# Edits to a minibinder against KhpA

The target is the RNA-binding protein KhpA from Candidatus Schekmanbacteria, or possibly one domain of it.

Target sequence: MKELIQIIVQKLVDKPEEVNISITESESTAIIEISVAKDELGLVIGKKGRIINSIRNIMNAVGRKNRKKVIVGIKE

Starting binder sequence: SRRLKRLKKRKEIIRDTALAVIKRIEDKIEELEEEEEKTEEIKELIEYLKEVKKEVKKFLKNAEDFFDDEIEKEEKKEKKKKKKNS

Predicted starting complex, target first:
């Protein structure tokens, strides 16, 4: 789970060393927080949020194997 | 321009990354489909992998569209600069 979202976000930005992925898990839920350089938030969000929503959809598909709801957020 | 180069490089990198992820998923699906006996667990894994592949393909399209927009904007700036200098 973490490896996939980390590589996706790292490849979207020009400062991959500033990417931080935090995952908090329970039995039914995984909460993923994405941190990137402030000037690169737009690269992760995309126009009208289309990129971050695509990331959310990928991670929810991955979470379904273990019947987990995945919540993806961006930490400022 | 440097910005145009970086945008094109970033688009290529994310495309190659997404295609590599898709390839890994396709290889795993093919491996599972070659099992002599497909249990319900194996059938469920194949459907799961197909769903993940579908979402990665959607991400790739959305990312390519985003970078194409940014590249187009930067190319317009280059054309205006070139026209002004001619």
């Amino acid at each position: 789970m973490k490896e996939l979202i980390q590589i996706i976000v790292q490849k979207l930005v020009d400062k991959p060393e500033e990417v931080n992925i935090s995952i908090t898990e329970s039995e039914s839920t995984a909460i993923i927080e994405i941190s990137v350089a402030k000037d690169e938030l737009g690269l992760v969000i995309g126009k009208k949020g289309r990129i971050i929503n695509s990331i959310r959809n990928i991670m929810n598909a991955v979470g379904r194997k273990n019947r987990k709801k995945v919540i993806v957020g961006i930490k400022e | 321009s440097r910005r145009l180069k970086r945008l094109k490089k970033r688009k290529e990198i994310i495309r190659d990354t997404a295609l590599a992820v898709i390839k890994r998923i396709e290889d795993k699906i093919e491996e599972l489909e070659e099992e002599e006996e497909k249990t319900e667990e194996i059938k469920e894994l194949i459907e799961y992998l197909k769903e993940v592949k579908k979402e990665v393909k959607k991400f790739l399209k959305n990312a390519e569209d985003f970078f194409d927009d940014e590249i187009e904007k930067e190319e317009k700036k280059e054309k205006k600069k070139k026209k002004k200098n001619s």

All structures and binding effects described here are computed rather than measured.

## Trial 1: I14L and F67M

If I14L and F67M are introduced into the binder, binding is predicted to weaken. On the binder's first helix, L14 keeps the contacts of I14 with target K11 and L12. On the second helix, F67 rests against target L43, whereas M67 only grazes target L12. Losing the ring's hydrophobic contact may be the cost, although the edits are not tested separately. The starting design is kept.

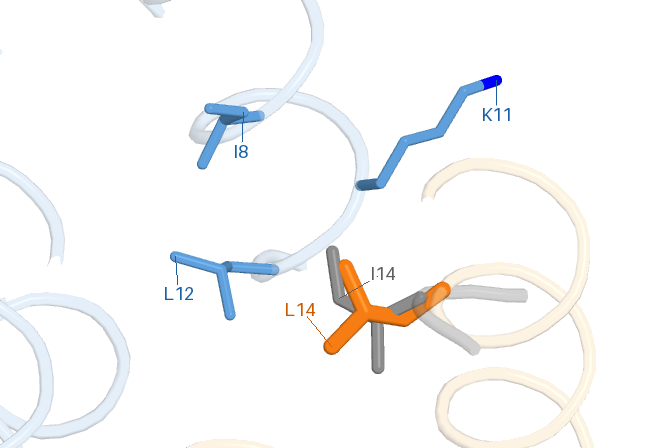
Binder edit I14L beside target I8, K11 and L12, with the old side chain gray, the new one orange and target residues blue. Only one of the repeated predictions is pictured each time, with dashes for its possible hydrogen bonds; the description keeps to bonds found in a majority of the models.

## Trial 2: R2P, E12V and K58N

For R2P, E12V and K58N together, the prediction is favorable. Binder positions 2 and 12 make no lasting contact with the target before or after. N58 gives up the faint contact of K58 with target S54, and binder N62 loses its hydrogen bond to the same serine. The contacts do not explain the gain. All three edits are carried forward.

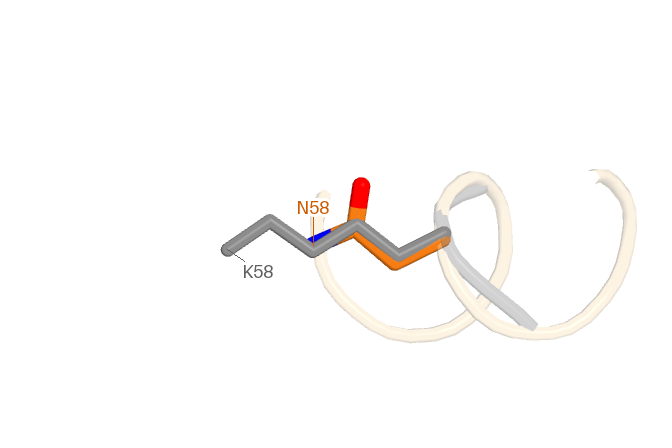
Binder edit K58N, with no target residue near enough to be drawn.

## Trial 3: R3K and V21I

Introducing R3K and V21I increases predicted affinity over the best design so far. Binder position 3 stays clear of the target. I21, on the first helix, meets target L4 as valine does, and binder N62 gains contact with target R50. The extra carbon of isoleucine may fill the hydrophobic site better, but its effect is not isolated. Both edits are kept.

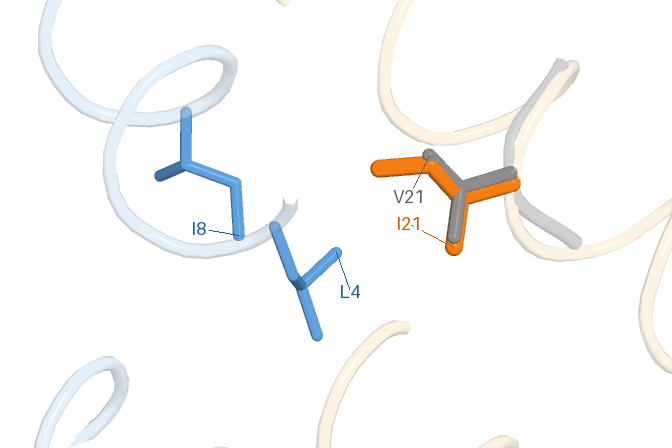
Binder edit V21I beside target L4 and I8.

## Trial 4: N58H, F59A and A63G

With N58H, F59A and A63G, binding is expected to weaken sharply. The variant cannot be placed reliably on the target. Before the edits, binder N58 is free of the interface and A63 just reaches target I51, while F59 nestles among target I8, L12, S54, I55 and I58. Alanine probably leaves this largely hydrophobic pocket empty, and glycine may also loosen the second helix. The edits are discarded.

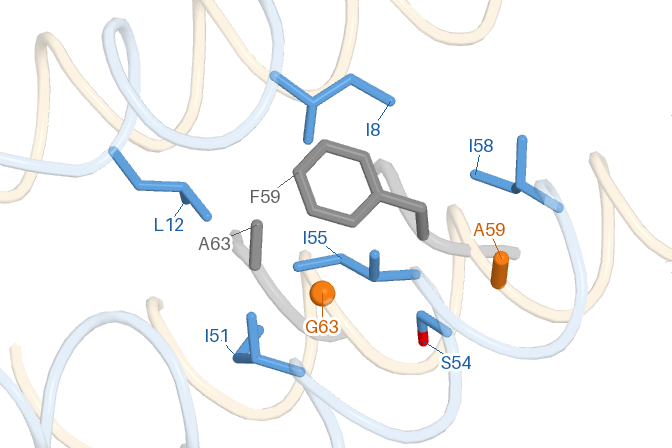
Binder edits F59A and A63G with target I8, L12, I51, S54, I55 and I58.

## Trial 5: K9R, R24K, K38Q and E51N

The computed effect of K9R, R24K, K38Q and E51N is favorable. Binder R9 forms a salt bridge with target D14 that K9 lacks, while positions 24 and 38 remain out of contact. N51 only brushes target A61 and R64, giving up the salt bridge of E51 with R64. Binder Y48 gains a hydrogen bond to the backbone of target V62, and binder N62 draws back from target R50. The new polar contacts may outweigh the losses. All four edits join the best design so far.

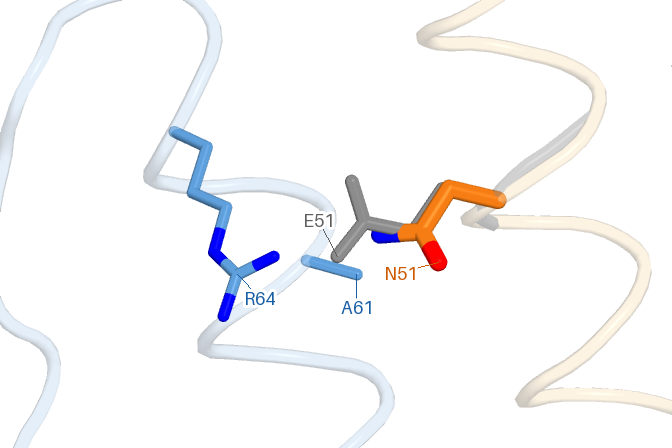
Binder edit E51N beside target A61 and R64.

## Trial 6: R6H and F66K

Introducing R6H and F66K greatly lowers predicted affinity. Binder H6 makes a hydrogen bond to target D14 in place of the salt bridge of R6. F66 covers target L43, G46 and I51, but K66 reaches only L43. Binder F67 also loses target L43, and binder R10 trades packing against target L12 for a bond to its backbone. Lysine probably suits this nonpolar patch poorly, especially near target K47, though the lost salt bridge may contribute. Neither edit is kept.

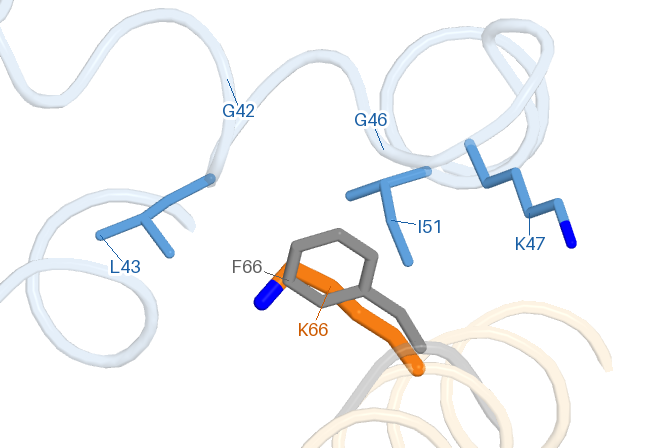
Binder edit F66K with target G42, L43, G46, K47 and I51.

## Trial 7: R9K and V56I

If R9K and V56I are introduced, predicted binding stays about the same. Binder K9 loses the salt bridge to target D14, I56 touches target I58 just as valine does, and binder T17 gains contact with target I7. The salt bridge from position 9 thus appears dispensable, unless the added packing offsets its loss. The best design so far is unchanged.

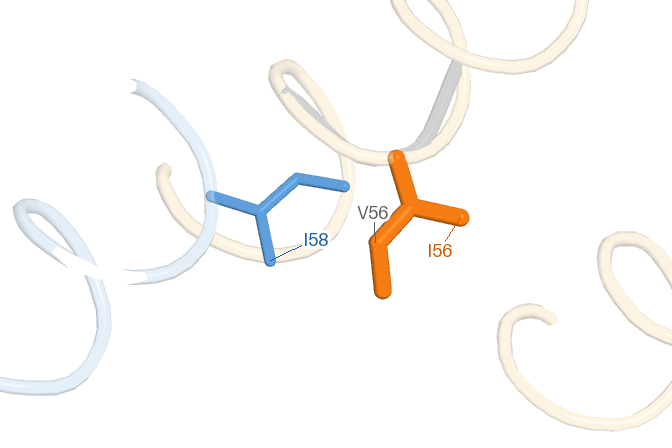
Binder edit V56I beside target I58.

## Trial 8: Y48D and F59L

Y48D with F59L is predicted to be unfavorable. Binder D48 forms a salt bridge with target R64, but loses the tyrosine's packing against target V62 and K65 and its backbone hydrogen bond. L59 retains target I8, S54 and I58 without reaching L12 or I55. Binder N62 gains contacts with target R50 and S54, and binder D69 pairs with target K47, yet these apparently do not make up for the two aromatic rings. The edits are dropped.

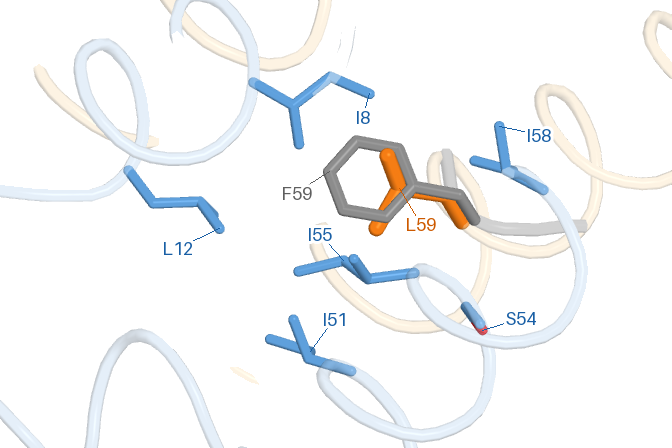
Binder edit F59L with target I8, L12, I51, S54, I55 and I58.

## Trial 9: I14L, Y48Q and F66Y

Introducing I14L, Y48Q and F66Y causes a large fall in predicted affinity. Binder L14 still meets target K11 and L12. Q48 hydrogen-bonds to the backbone of target A61 and V62 and touches K65, but no longer packs against V62. Y66 keeps target L43 and I51 while losing G46, and binder D69 pairs with target K47. These modest shifts do not readily explain so large a drop. None of the edits is retained.

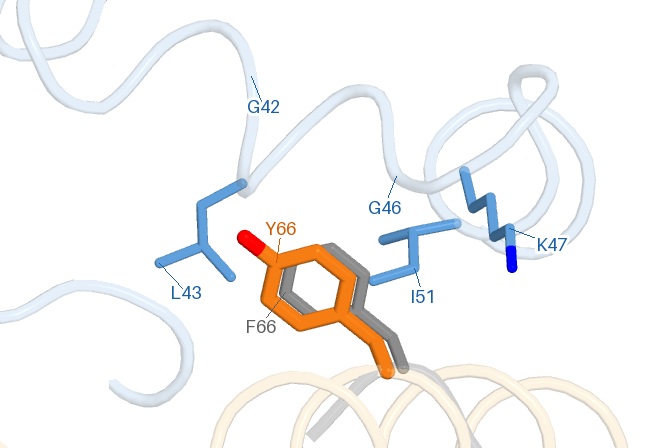
Binder edit F66Y with target G42, L43, G46, K47 and I51.

## Trial 10: Y48M, N62V, F66L and F67Y

With Y48M, N62V, F66L and F67Y, binding is expected to weaken. Binder M48 holds only target K65, and V62 leans on target R50. L66 shifts to target R50 and I51, while Y67 leaves target L43 and skims L12. Binder R10 picks up target L43 but loses its backbone hydrogen bonds and its packing against target L12, and binder K73 comes near the like-charged target K47. The loss may be spread over several sites. The variant is set aside.

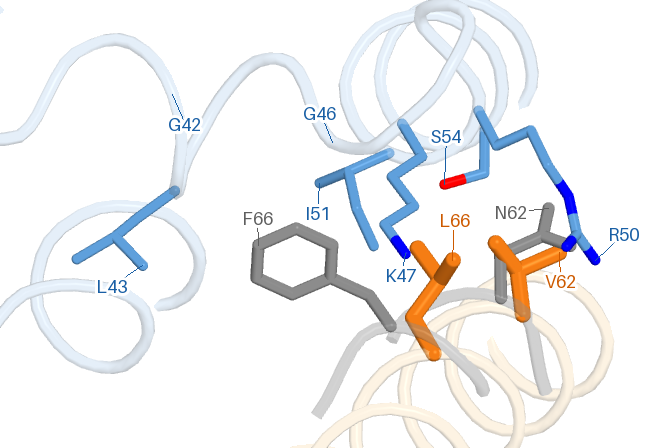
Binder edits F66L and N62V with target G42, L43, G46, K47, R50, I51 and S54.

## Trial 11: I13V, V52F and E55D

For I13V, V52F and E55D, the prediction is unfavorable. The shorter binder V13 and D55 keep their partners, target K11 and target N57 and I58 respectively. F52 adds target I58 to the valine's contacts with A61 and V62. However, binder Y48 moves from target V62 to A61, and binder I21 loses target L4, suggesting that the bulky ring displaces nearby packing. The edits are not carried forward.

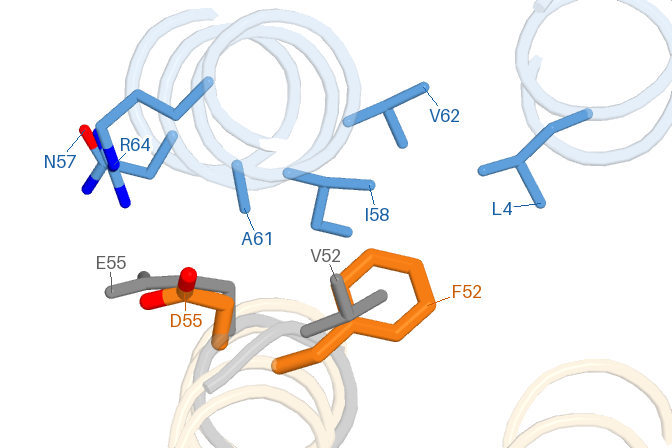
Binder edits V52F and E55D with target L4, N57, I58, A61, V62 and R64.

## Trial 12: I21V, E55K and F66Y

Introducing I21V, E55K and F66Y leaves predicted affinity about unchanged. Binder V21 keeps target L4 but loses I8, which I21 also reaches in the best design so far. K55 lies against target N57 and I58 despite the charge reversal, and Y66 again loses target G46. Contact with target L12 passes from binder F59 to F67, and binder N62 engages target R50. Tyrosine can therefore be tolerated at position 66, and is unlikely to explain trial 9 alone. No edit is adopted.

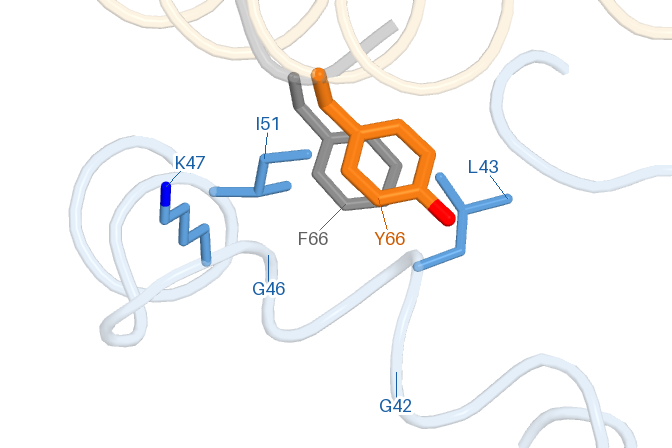
Binder edit F66Y with target G42, L43, G46, K47 and I51.

## Trial 13: N51R and F66H

If N51R and F66H are introduced, binding is predicted to weaken. Binder R51 puts a positive charge near target R64, where asparagine makes only light contact. H66 keeps target I51 but loses L43 and G46, and binder Y48 loses its hydrogen bond to target V62. Both charge repulsion and a smaller, more polar ring are plausible causes. The edits are rejected.

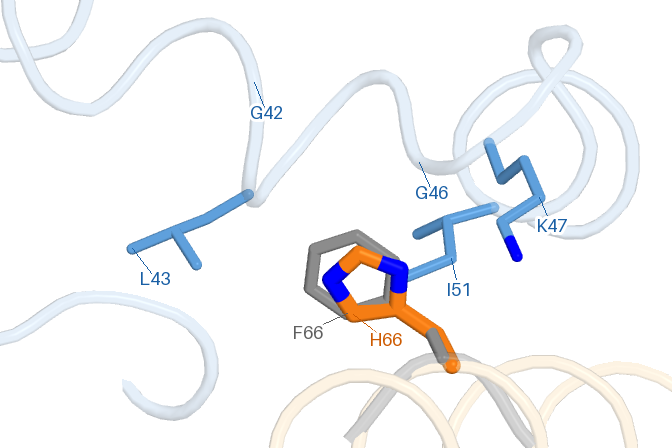
Binder edit F66H with target G42, L43, G46, K47 and I51.

## Trial 14: Y48R, E55V, N62H and F66Y

The computed effect of Y48R, E55V, N62H and F66Y is strongly unfavorable. Binder R48 hydrogen-bonds to the backbone of target R64 but abandons V62 and K65. V55 preserves contact with target N57 and I58, H62 meets target R50, Y66 loses target G46, and binder F67 gains target L12. Replacing tyrosine with a cation beside target R64 and K65 is a likely cost, though not an isolated one. The best design so far stands.

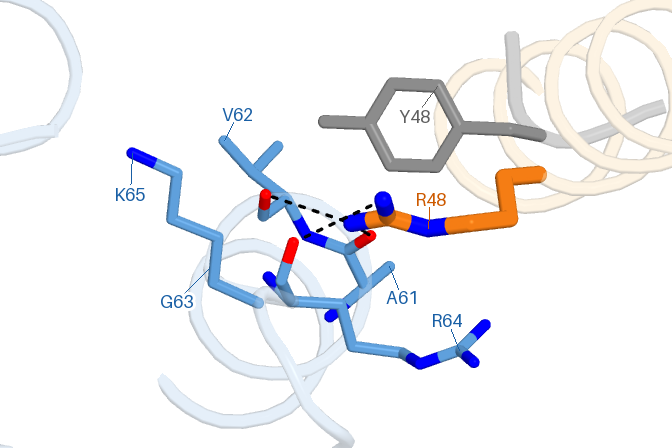
Binder edit Y48R with target A61, V62, G63, R64 and K65.

## Trial 15: Y48E, V56L and F59Q

Introducing Y48E, V56L and F59Q sharply reduces predicted affinity. No dependable binding arrangement emerges, so the new contacts are unknown. The edits remove binder Y48 from target V62 and K65, enlarge the side chain facing target I58, and put a polar amide in place of the pocket-filling F59. That last change probably suits its hydrophobic surroundings poorly. The edits are discarded.

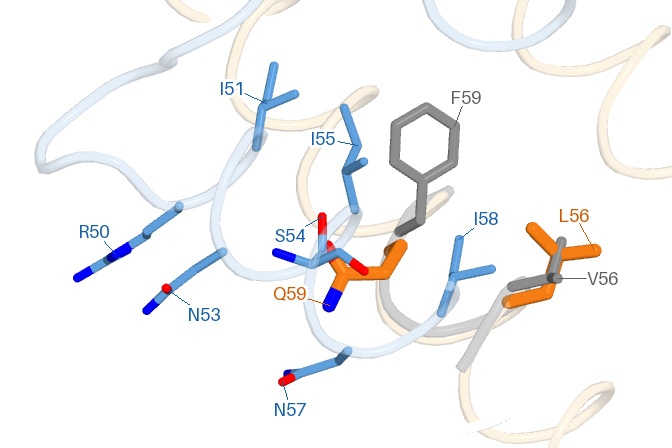
Binder edits F59Q and V56L, with the variant laid onto the earlier design's pose, beside target R50, I51, N53, S54, I55, N57 and I58.

## Trial 16: R10K, Y48S and F59S

With R10K, Y48S and F59S, binding is expected to weaken greatly. The variant's position on the target is again uncertain. Before the edits, binder R10 hydrogen-bonds to the backbone of target K11 and V13, lies along L12, V13 and D14, and forms a salt bridge with D14. Lysine keeps the charge but has fewer hydrogen-bond donors, and serines can hardly replace the packing of binder Y48 and F59. None of the edits is kept.

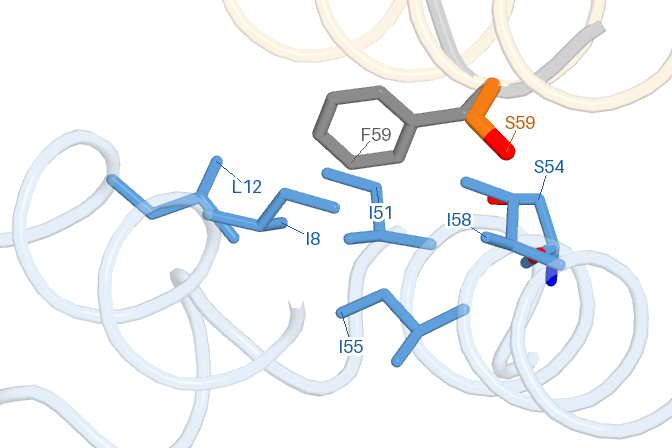
Binder edit F59S, with the variant laid onto the earlier design's pose, beside target I8, L12, I51, S54, I55 and I58.

## The resulting design

The best design overall comes from trial 5 and carries R2P, R3K, K9R, E12V, V21I, R24K, K38Q, E51N and K58N. It is predicted to bind far better than the starting design, with a confidently modelled interface.

Final binder sequence: SPKLKRLKRRKVIIRDTALAIIKKIEDKIEELEEEEEQTEEIKELIEYLKNVKKEVKNFLKNAEDFFDDEIEKEEKKEKKKKKKNS

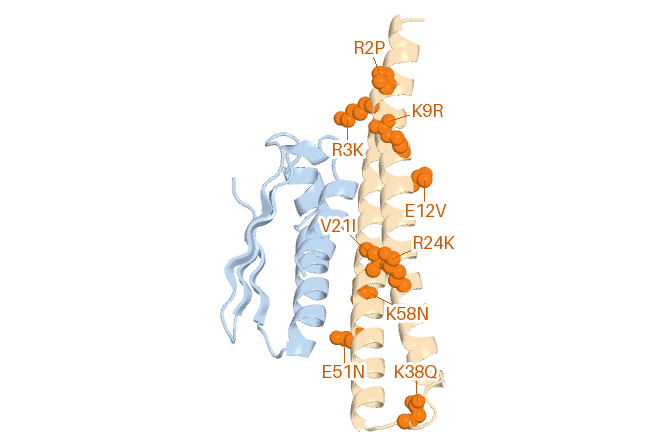
The final complex, with the target pale blue, the binder pale orange and side chains that differ from the start as orange spheres.

## What KhpA wants from a binder

Because edits come in groups, the preferences of single positions are inferences. On the binder's second helix, the predictions favor F59 in the pocket lined by target I8, L12, I55 and I58, and Y48 against target V62 and K65. They also favor phenylalanine at binder positions 66 and 67 near target L43, with tyrosine tolerated at 66. Compact hydrophobic side chains suit binder positions 52 and 56, facing target I58, A61 and V62, while position 55 accepts either charge.

On the first helix, the predictions favor binder R6 and R10 beside target D14, with R9 apparently optional. Binder I13, I14, T17 and I21 supply packing along target L4, I8, K11 and L12.

The predictions weigh against small or polar side chains at binder position 59, replacing Y48, and lysine, histidine or leucine at 66. A bulky ring at 52 and positive charge near target R64 also appear only in designs predicted to bind less well. Added salt bridges do not appear to compensate for lost aromatic packing.